# Antibody Fv variants against the RNA-binding domain of Helicobacter pylori Rho

The target was the RNA-binding domain of transcription termination factor Rho from Helicobacter pylori: YILFTGILEIMPDGYGFLRGFDGSFSDGHNDTYVSPSQIRRFALRNGDIVTGQVRSPKDQEKYYALLKIEAINYLP

The starting Fv, with each chain numbered sequentially: VH: QVQLQQSGPRLVRPSQTLSLTCAISGDSDDDDAVNWSWIRQSPSRGLEWLGRTLYSNGWNNYYAVSVKSRITVNPDTSRNQFTLQLNSVTPEDTALYYCARLYIPRHLSPYFDYWGQGTLVTVSS VL: QSALTQPASVSGSPGQSITISCTGTSSEVVNLDYVSWYQQHPDKAPKVLLYDVSKRPSGVSSRFSGSKSGNTASLTISGLQAEDQADYHCSSKASDYTYVFGGGTKLTVL

Modelled complex:
Amino acid sequence: YILFTGILEIMPDGYGFLRGFDGSFSDGHNDTYVSPSQIRRFALRNGDIVTGQVRSPKDQEKYYALLKIEAINYLP
Amino acid sequence: QVQLQQSGPRLVRPSQTLSLTCAISGDSDDDDAVNWSWIRQSPSRGLEWLGRTLYSNGWNNYYAVSVKSRITVNPDTSRNQFTLQLNSVTPEDTALYYCARLYIPRHLSPYFDYWGQGTLVTVSS
Amino acid sequence: QSALTQPASVSGSPGQSITISCTGTSSEVVNLDYVSWYQQHPDKAPKVLLYDVSKRPSGVSSRFSGSKSGNTASLTISGLQAEDQADYHCSSKASDYTYVFGGGTKLTVL
Repeated sequence: YILFTGILEIMPDGYGFLRGFDGSFSDGHNDTYVSPSQIRRFALRNGDIVTGQVRSPKDQEKYYALLKIEAINYLP
Repeated sequence: QVQLQQSGPRLVRPSQTLSLTCAISGDSDDDDAVNWSWIRQSPSRGLEWLGRTLYSNGWNNYYAVSVKSRITVNPDTSRNQFTLQLNSVTPEDTALYYCARLYIPRHLSPYFDYWGQGTLVTVSS
Repeated sequence: QSALTQPASVSGSPGQSITISCTGTSSEVVNLDYVSWYQQHPDKAPKVLLYDVSKRPSGVSSRFSGSKSGNTASLTISGLQAEDQADYHCSSKASDYTYVFGGGTKLTVL
């Protein structure tokens, strides 16, 4: 896995993306998918800074996947 | 597997509120996004998506532009249901109403995978 | 007037292949990369046949296939059977995060 920190953007359909800080609030292919269950379980909010373990896309997946949240807004 | 069971009155007078309930049962332990939609069908307009509710750090509603001034879709988590309220109905709202689950897999190509049995609602004096 | 246009009806004979089109009025309004297709028999709720243009959910016959070119998606039914007589609907996500259905196509098997 890879450790990544990004800004959560919650999409209208209920899933989210961790976006990079370097001006990549655009729809980049390196964004990390955040599931609705992760958002609910950790009470994540739009704009939260999330650090977690990510994996690269599997076959037919377009985005990285968030495996485990390590920190939210720099707090464990 | 998920099952959707609809209930509600089949006759509504013009200017009144149409109210329908969709009860959810079964197991949906997928981590992927879902929403709980209402869709209606008439001979003149075919299938028409009306709106949905979904949970993402709180319940969030979204509606089709054509009905957004009159529609409310509400979750009822205590009864594992969601409801449709459509205010100020006219005969043009006569249709077969469905509740449906929209499944959104992580590659983000959504489809309606479970549908209720349908409720024919007639709006007439 | 739907943002997705389908022919009102199509017909075919058993064993033939038929194609049902679904055309967006503007690619800026409806993105057919997300098109899904539904079969609806009389007095029944719709049932998903295809999503993501061409993917079949478990249990859907390989006789149903899908494609997209430009702003037109197509459902193809090969080896047409009497049981395929039904209404067929396309659907996709609109740019405003709503969902749109085509007007529907009645398939008659002669």

All structures and effects on binding described here were computed rather than measured, and are at best reasonable guesses.

## Step 1: heavy D30→E / S56→A / H107→N

Predicted affinity rose with heavy D30→E / S56→A / H107→N, and this variant replaced the start as the reference, the best design so far. In CDR-H2, heavy S56 had grazed target I10, G14 and I39, whereas alanine grazed only G14. Heavy position 30 had no stable contact in either form, and heavy 107 stayed at the edge of target Q60. These small differences did not explain the gain or single out an edit.

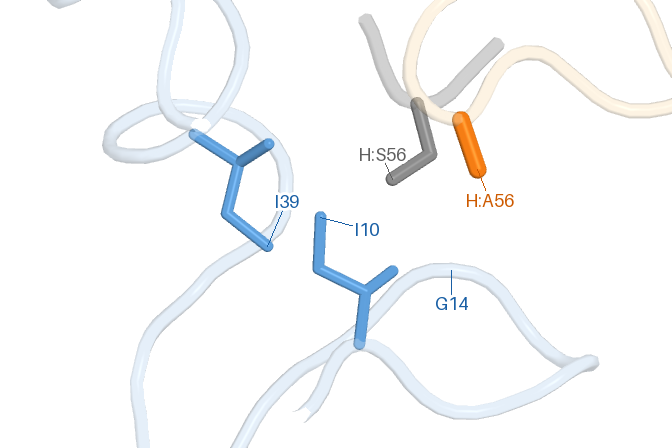
Heavy S56→A beside target I10, G14 and I39, with the old side chain gray, the new one orange and target residues blue. The close-ups each come from a single predicted structure, whose polar contacts are dashed; the text goes by what most predictions agree on, which may be fewer bonds.

## Step 2: light Y99→M

Light Y99→M raised predicted affinity slightly and was carried forward. The CDR-L3 tyrosine had only brushed target D13 in the reference, and methionine made no lasting contact. Elsewhere, heavy N60 and Y62 settled against target P12, while heavy A33 left target P36 and heavy Y55 left target R40. The benefit may therefore have come from a small shift in how the Fv sat around P12.

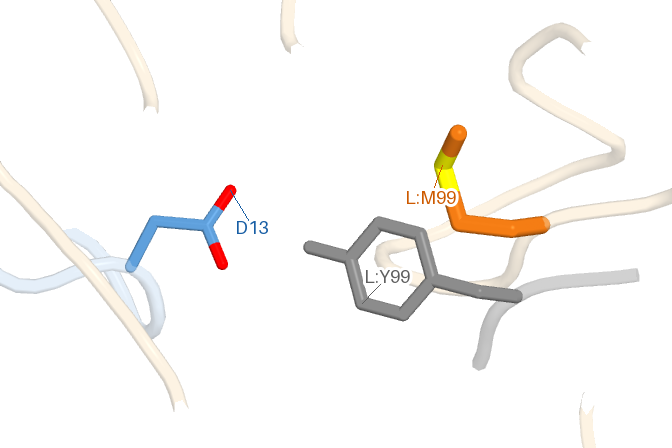
Light Y99→M with target D13.

## Step 3: heavy N35→V

With heavy N35→V alone, predicted affinity fell sharply, and the reference was unchanged. The CDR-H1 asparagine had lain just within reach of target D13. Valine exchanged its polar amide for a branched hydrocarbon, but the variant could not be placed reliably on the target, so there were no new contacts to explain the loss.

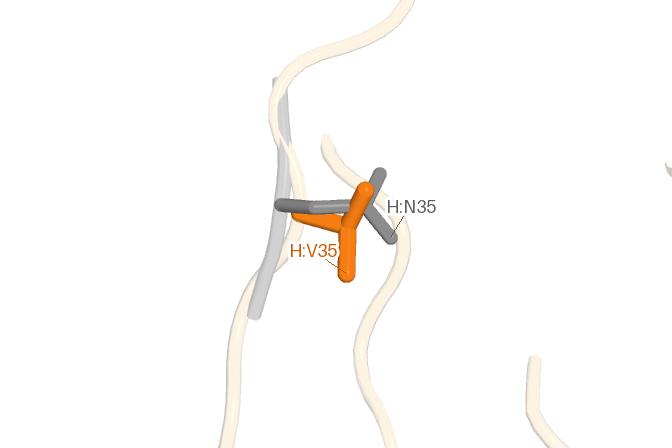
Heavy N35→V, with the old binder laid onto the new pose.

## Step 4: heavy N35→V / L54→A / N57→Q

Heavy N35→V / L54→A / N57→Q brought a rise in predicted affinity and became the reference. Heavy V35 now rested against target D13, as did A54 in place of leucine. Heavy N57 had packed only against target I10; the longer glutamine also reached R45 and N46 and hydrogen-bonded to the N46 backbone. Target P12 gained a backbone hydrogen bond from heavy R52 and contact with heavy A56.

The valine that had been so costly alone was thus acceptable in this company. Shrinking heavy 54 may have made room for it around target D13, although no variant tested that pair by itself.

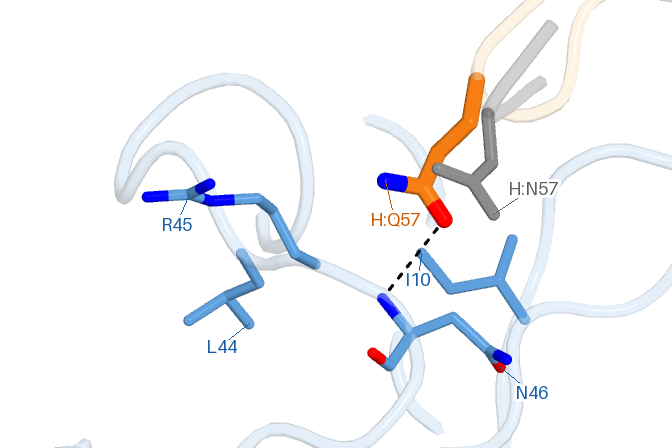
Heavy N57→Q with target I10, L44, R45 and N46.

## Step 5: heavy Q57→Y

Predicted affinity held about level after heavy Q57→Y, so glutamine stayed. Tyrosine lay against target R45 but gave up I10, N46 and the backbone hydrogen bond, and heavy A54 lost its packing on target D13. An aromatic ring against arginine may have compensated, or the lost contacts may have been worth little.

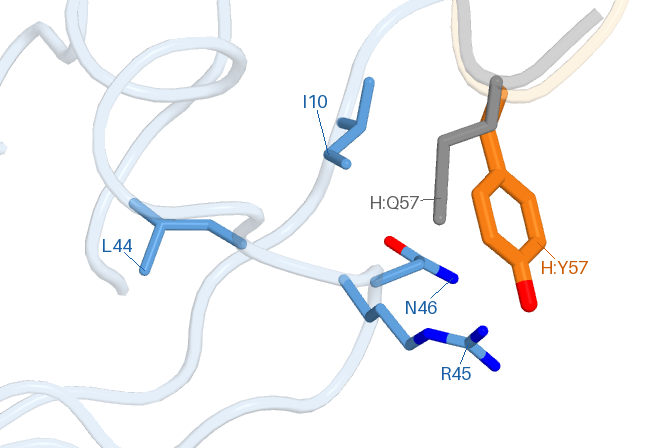
Heavy Q57→Y with target I10, L44, R45 and N46.

## Step 6: heavy A54→G / A56→S / R106→K

Heavy A54→G / A56→S / R106→K lowered predicted affinity and was dropped. In CDR-H3, heavy R106 had packed against target Y33 and A65 and formed a salt bridge with E61, though it also lay near the like-charged target R55. Lysine kept only Y33. Heavy G54, lacking a side chain, lost target D13, as did heavy V35.

New hydrogen bonds from heavy S56 to the target M11 backbone and from the heavy N107 backbone to target K62 did not make up the difference. The lost salt bridge and the looser fit around D13 were both plausible causes.

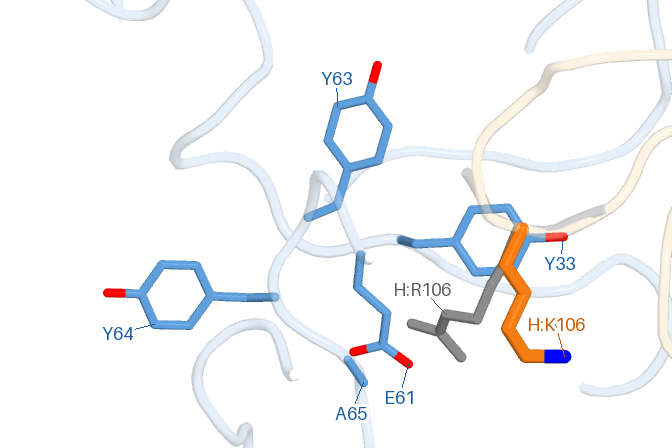
Heavy R106→K with target Y33, E61, Y63, Y64 and A65.

## Step 7: heavy A33→L / R52→E / A54→H

A steep fall in predicted affinity followed heavy A33→L / R52→E / A54→H, and the reference stood. Heavy R52 had formed a salt bridge with target D13 and a hydrogen bond to the P12 backbone. Heavy A54 had packed against D13, and heavy A33 had skimmed target D13, Y15, Y33 and P36.

No trustworthy pose emerged for the variant. Glutamate would be expected to repel target D13, and two bulkier side chains could have crowded the site, but their shares of the loss could not be separated.

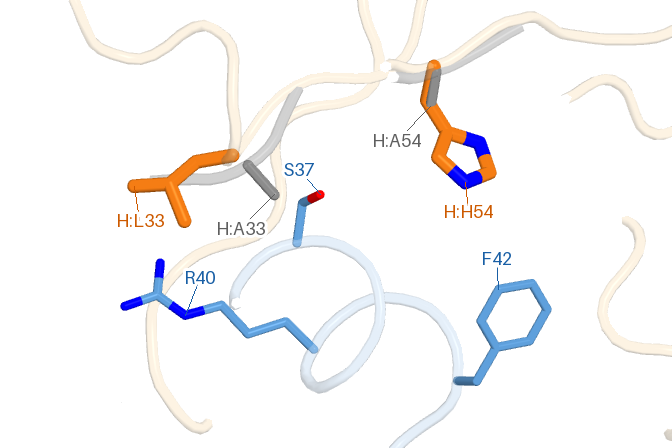
Heavy A33→L / A54→H with target S37, R40 and F42, the old binder laid onto the new pose.

## Step 8: heavy A54→G / Q57→N / light M99→R

Predicted affinity fell with heavy A54→G / Q57→N / light M99→R, and none of the edits was kept. Heavy positions 54 and 35 again lost their packing on target D13. Heavy N57 traded glutamine's wider contacts for a hydrogen bond to target R45, while heavy R106 gained packing on target E61. Light R99, like methionine, found no steady partner. The glycine shared with step 6 suggested a common cause without proving it.

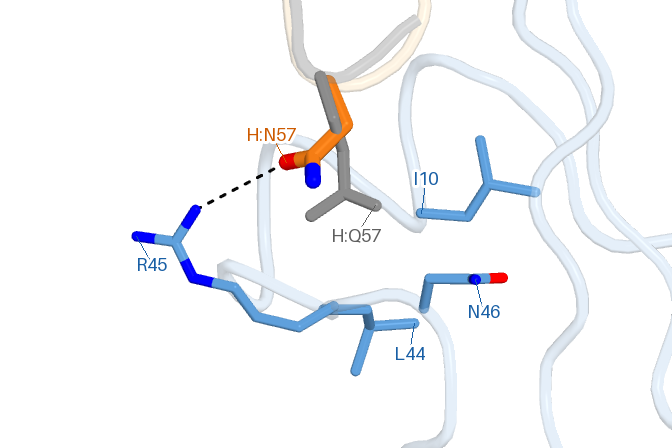
Heavy Q57→N with target I10, L44, R45 and N46.

## Step 9: heavy Q57→N / N107→L / light K55→R

Heavy Q57→N / N107→L / light K55→R left predicted affinity essentially unchanged, and the reference remained. Heavy N57 only grazed target I10 and N46, and heavy V35 and A54 slipped off target D13. In return, heavy L107 packed against target E61, where asparagine had merely brushed Q60 and K62, and heavy L108 reached target Y33. Light 55 switched from packing on target Q60 to a hydrogen bond with the D59 backbone. Gains on this side may have balanced losses on the other.

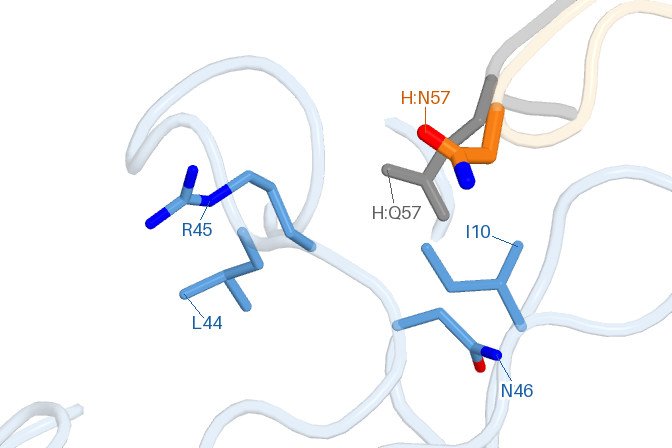
Heavy Q57→N beside target I10, L44, R45 and N46.

## Step 10: heavy V35→S / R106→S / N107→V

After heavy V35→S / R106→S / N107→V, predicted affinity fell, and the variant was set aside. Heavy S35 did not hold target D13. Heavy S106 kept target Y33 but lost A65 and the E61 salt bridge, and heavy V107 only skirted target Q60 to K62.

CDR-H2 also loosened: heavy R52 and Q57 lost their hydrogen bonds to the target backbone, and heavy A54 left D13. New hydrogen bonds from heavy D31 to target S37, backbone to backbone, and from heavy D32 to target Y33 apparently could not offset losses spread so widely.

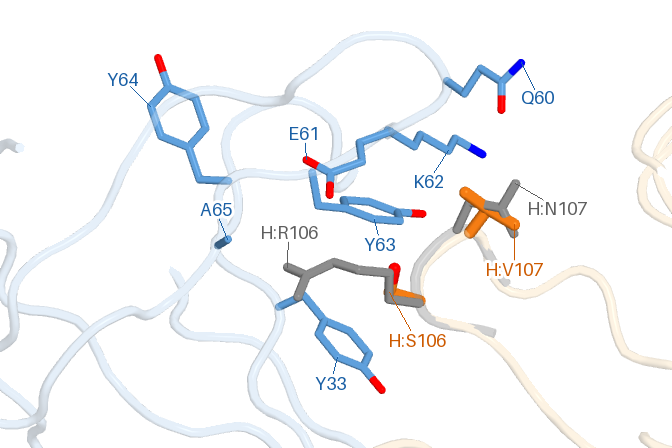
Heavy R106→S / N107→V with target Y33 and Q60 through A65.

## Step 11: heavy A54→G / Q57→N / light L32→I

Heavy A54→G / Q57→N / light L32→I reduced predicted affinity and was not adopted. Light 32 had no stable contact either way, and heavy N57 retained only target I10. Heavy positions 54 and 35 lost target D13, while the heavy E30 backbone gained a hydrogen bond to target R40. Since asparagine had been tolerated in step 9, glycine was the likelier culprit, perhaps through added loop flexibility.

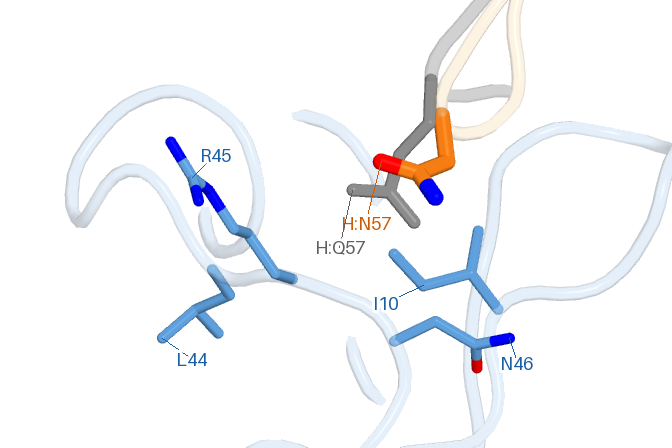
Heavy Q57→N shown with target I10, L44, R45 and N46.

## Step 12: heavy E30→D / A56→S / Q57→N

Predicted affinity fell when heavy E30→D / A56→S / Q57→N restored three starting residues, so the reference was retained. Heavy 30 still had no steady partner. Heavy S56 kept target P12 and added a hydrogen bond to the M11 backbone, but heavy N57 lost steady contact altogether. Heavy R52 lost its bond to P12, and heavy A54 its packing on target D13. As in step 6, serine's extra hydrogen bond came with what looked like a poorer fit nearby.

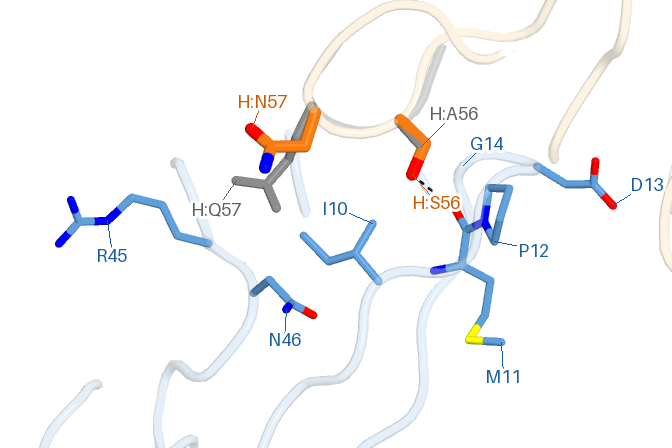
Heavy A56→S / Q57→N with target I10 through G14, R45 and N46.

## Step 13: heavy V34→D / Q57→G / light M99→R

Heavy V34→D / Q57→G / light M99→R gave a fall in predicted affinity and was discarded. Heavy G57 kept only a faint touch on target I10, and heavy N60 left target P12. Heavy 34 still grazed target D13, now as a like charge, and light R99 remained without a stable contact. Heavy E30 gained backbone hydrogen bonding to target S37 and a salt bridge with R41, but charge repulsion or the weakened CDR-H2 contacts may have outweighed them.

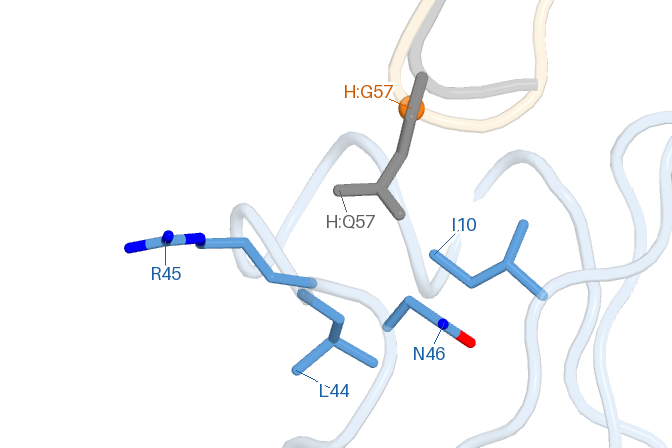
Heavy Q57→G with target I10, L44, R45 and N46.

## Step 14: heavy P105→D

Predicted affinity rose slightly with heavy P105→D, which was kept. Neither residue contacted the target steadily. However, heavy N107 gained hydrogen bonds to the backbones of target Q60 and K62, and heavy D32 bonded to target Y33. Removing proline's constraint may have let CDR-H3 settle closer, though the added charge could also have contributed.

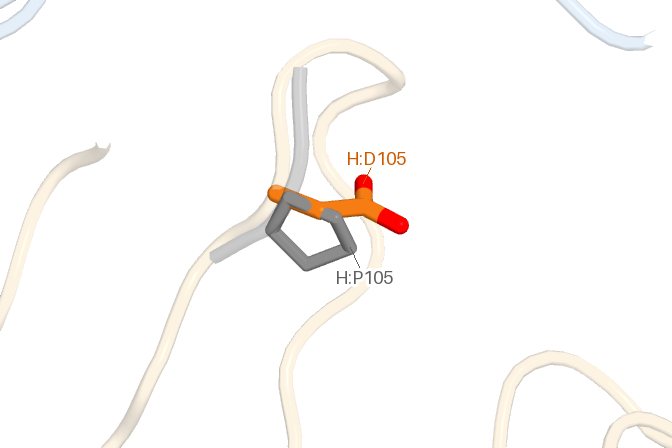
Heavy P105→D, with no target residue near enough to be drawn.

## The resulting design

The best design came from step 14, with predicted affinity far above the start and a confidently modelled interface. It carried heavy D30→E / N35→V / L54→A / S56→A / N57→Q / P105→D / H107→N and light Y99→M.

Its sequence: VH: QVQLQQSGPRLVRPSQTLSLTCAISGDSDEDDAVVWSWIRQSPSRGLEWLGRTAYAQGWNNYYAVSVKSRITVNPDTSRNQFTLQLNSVTPEDTALYYCARLYIDRNLSPYFDYWGQGTLVTVSS VL: QSALTQPASVSGSPGQSITISCTGTSSEVVNLDYVSWYQQHPDKAPKVLLYDVSKRPSGVSSRFSGSKSGNTASLTISGLQAEDQADYHCSSKASDYTMVFGGGTKLTVL

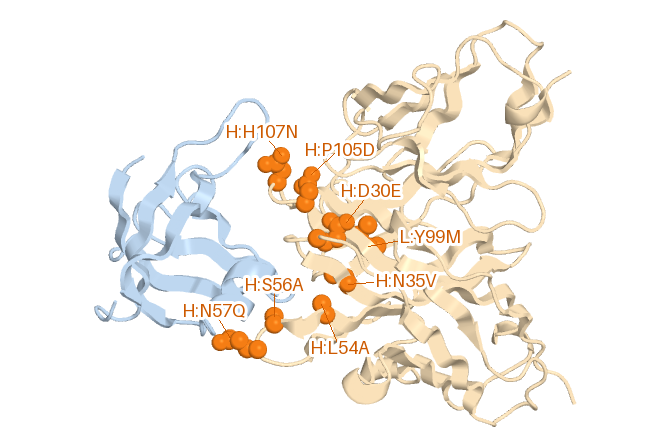
The whole final complex, with the target pale blue, the binder pale orange and side chains that differ from the start as orange spheres.

## What the predictions favored

The predictions favored a close fit around target P12 and D13. Heavy R52 supplied the positive charge and a hydrogen bond, while small nonpolar side chains at heavy 33, 35, 54 and 56 packed nearby, supported by heavy N60, Y62, I104 and light Y97. Valine at heavy 35 succeeded only once heavy 54 and 57 had also changed. Glutamine at heavy 57 reached target I10, R45 and N46, although tyrosine did about as well.

On the adjoining surface, the favored arrangement had arginine at heavy 106 against target Y33 and E61, and an amide at heavy 107 bonding to the Q60 and K62 backbones. Heavy D31 and D32 hydrogen-bonded to target S37 and Y33, and hydrophobic heavy L108 covered target Y15, F17 and Y63; these three binder residues were never varied.

The predictions argued against glycine at heavy 54, serine at heavy 56, acidic or bulky replacements near target D13, and replacing heavy R106, even with lysine. Each of these warnings rested on combined edits. Extra hydrogen bonds were a poor guide by themselves, since several variants gained them while predicted affinity fell.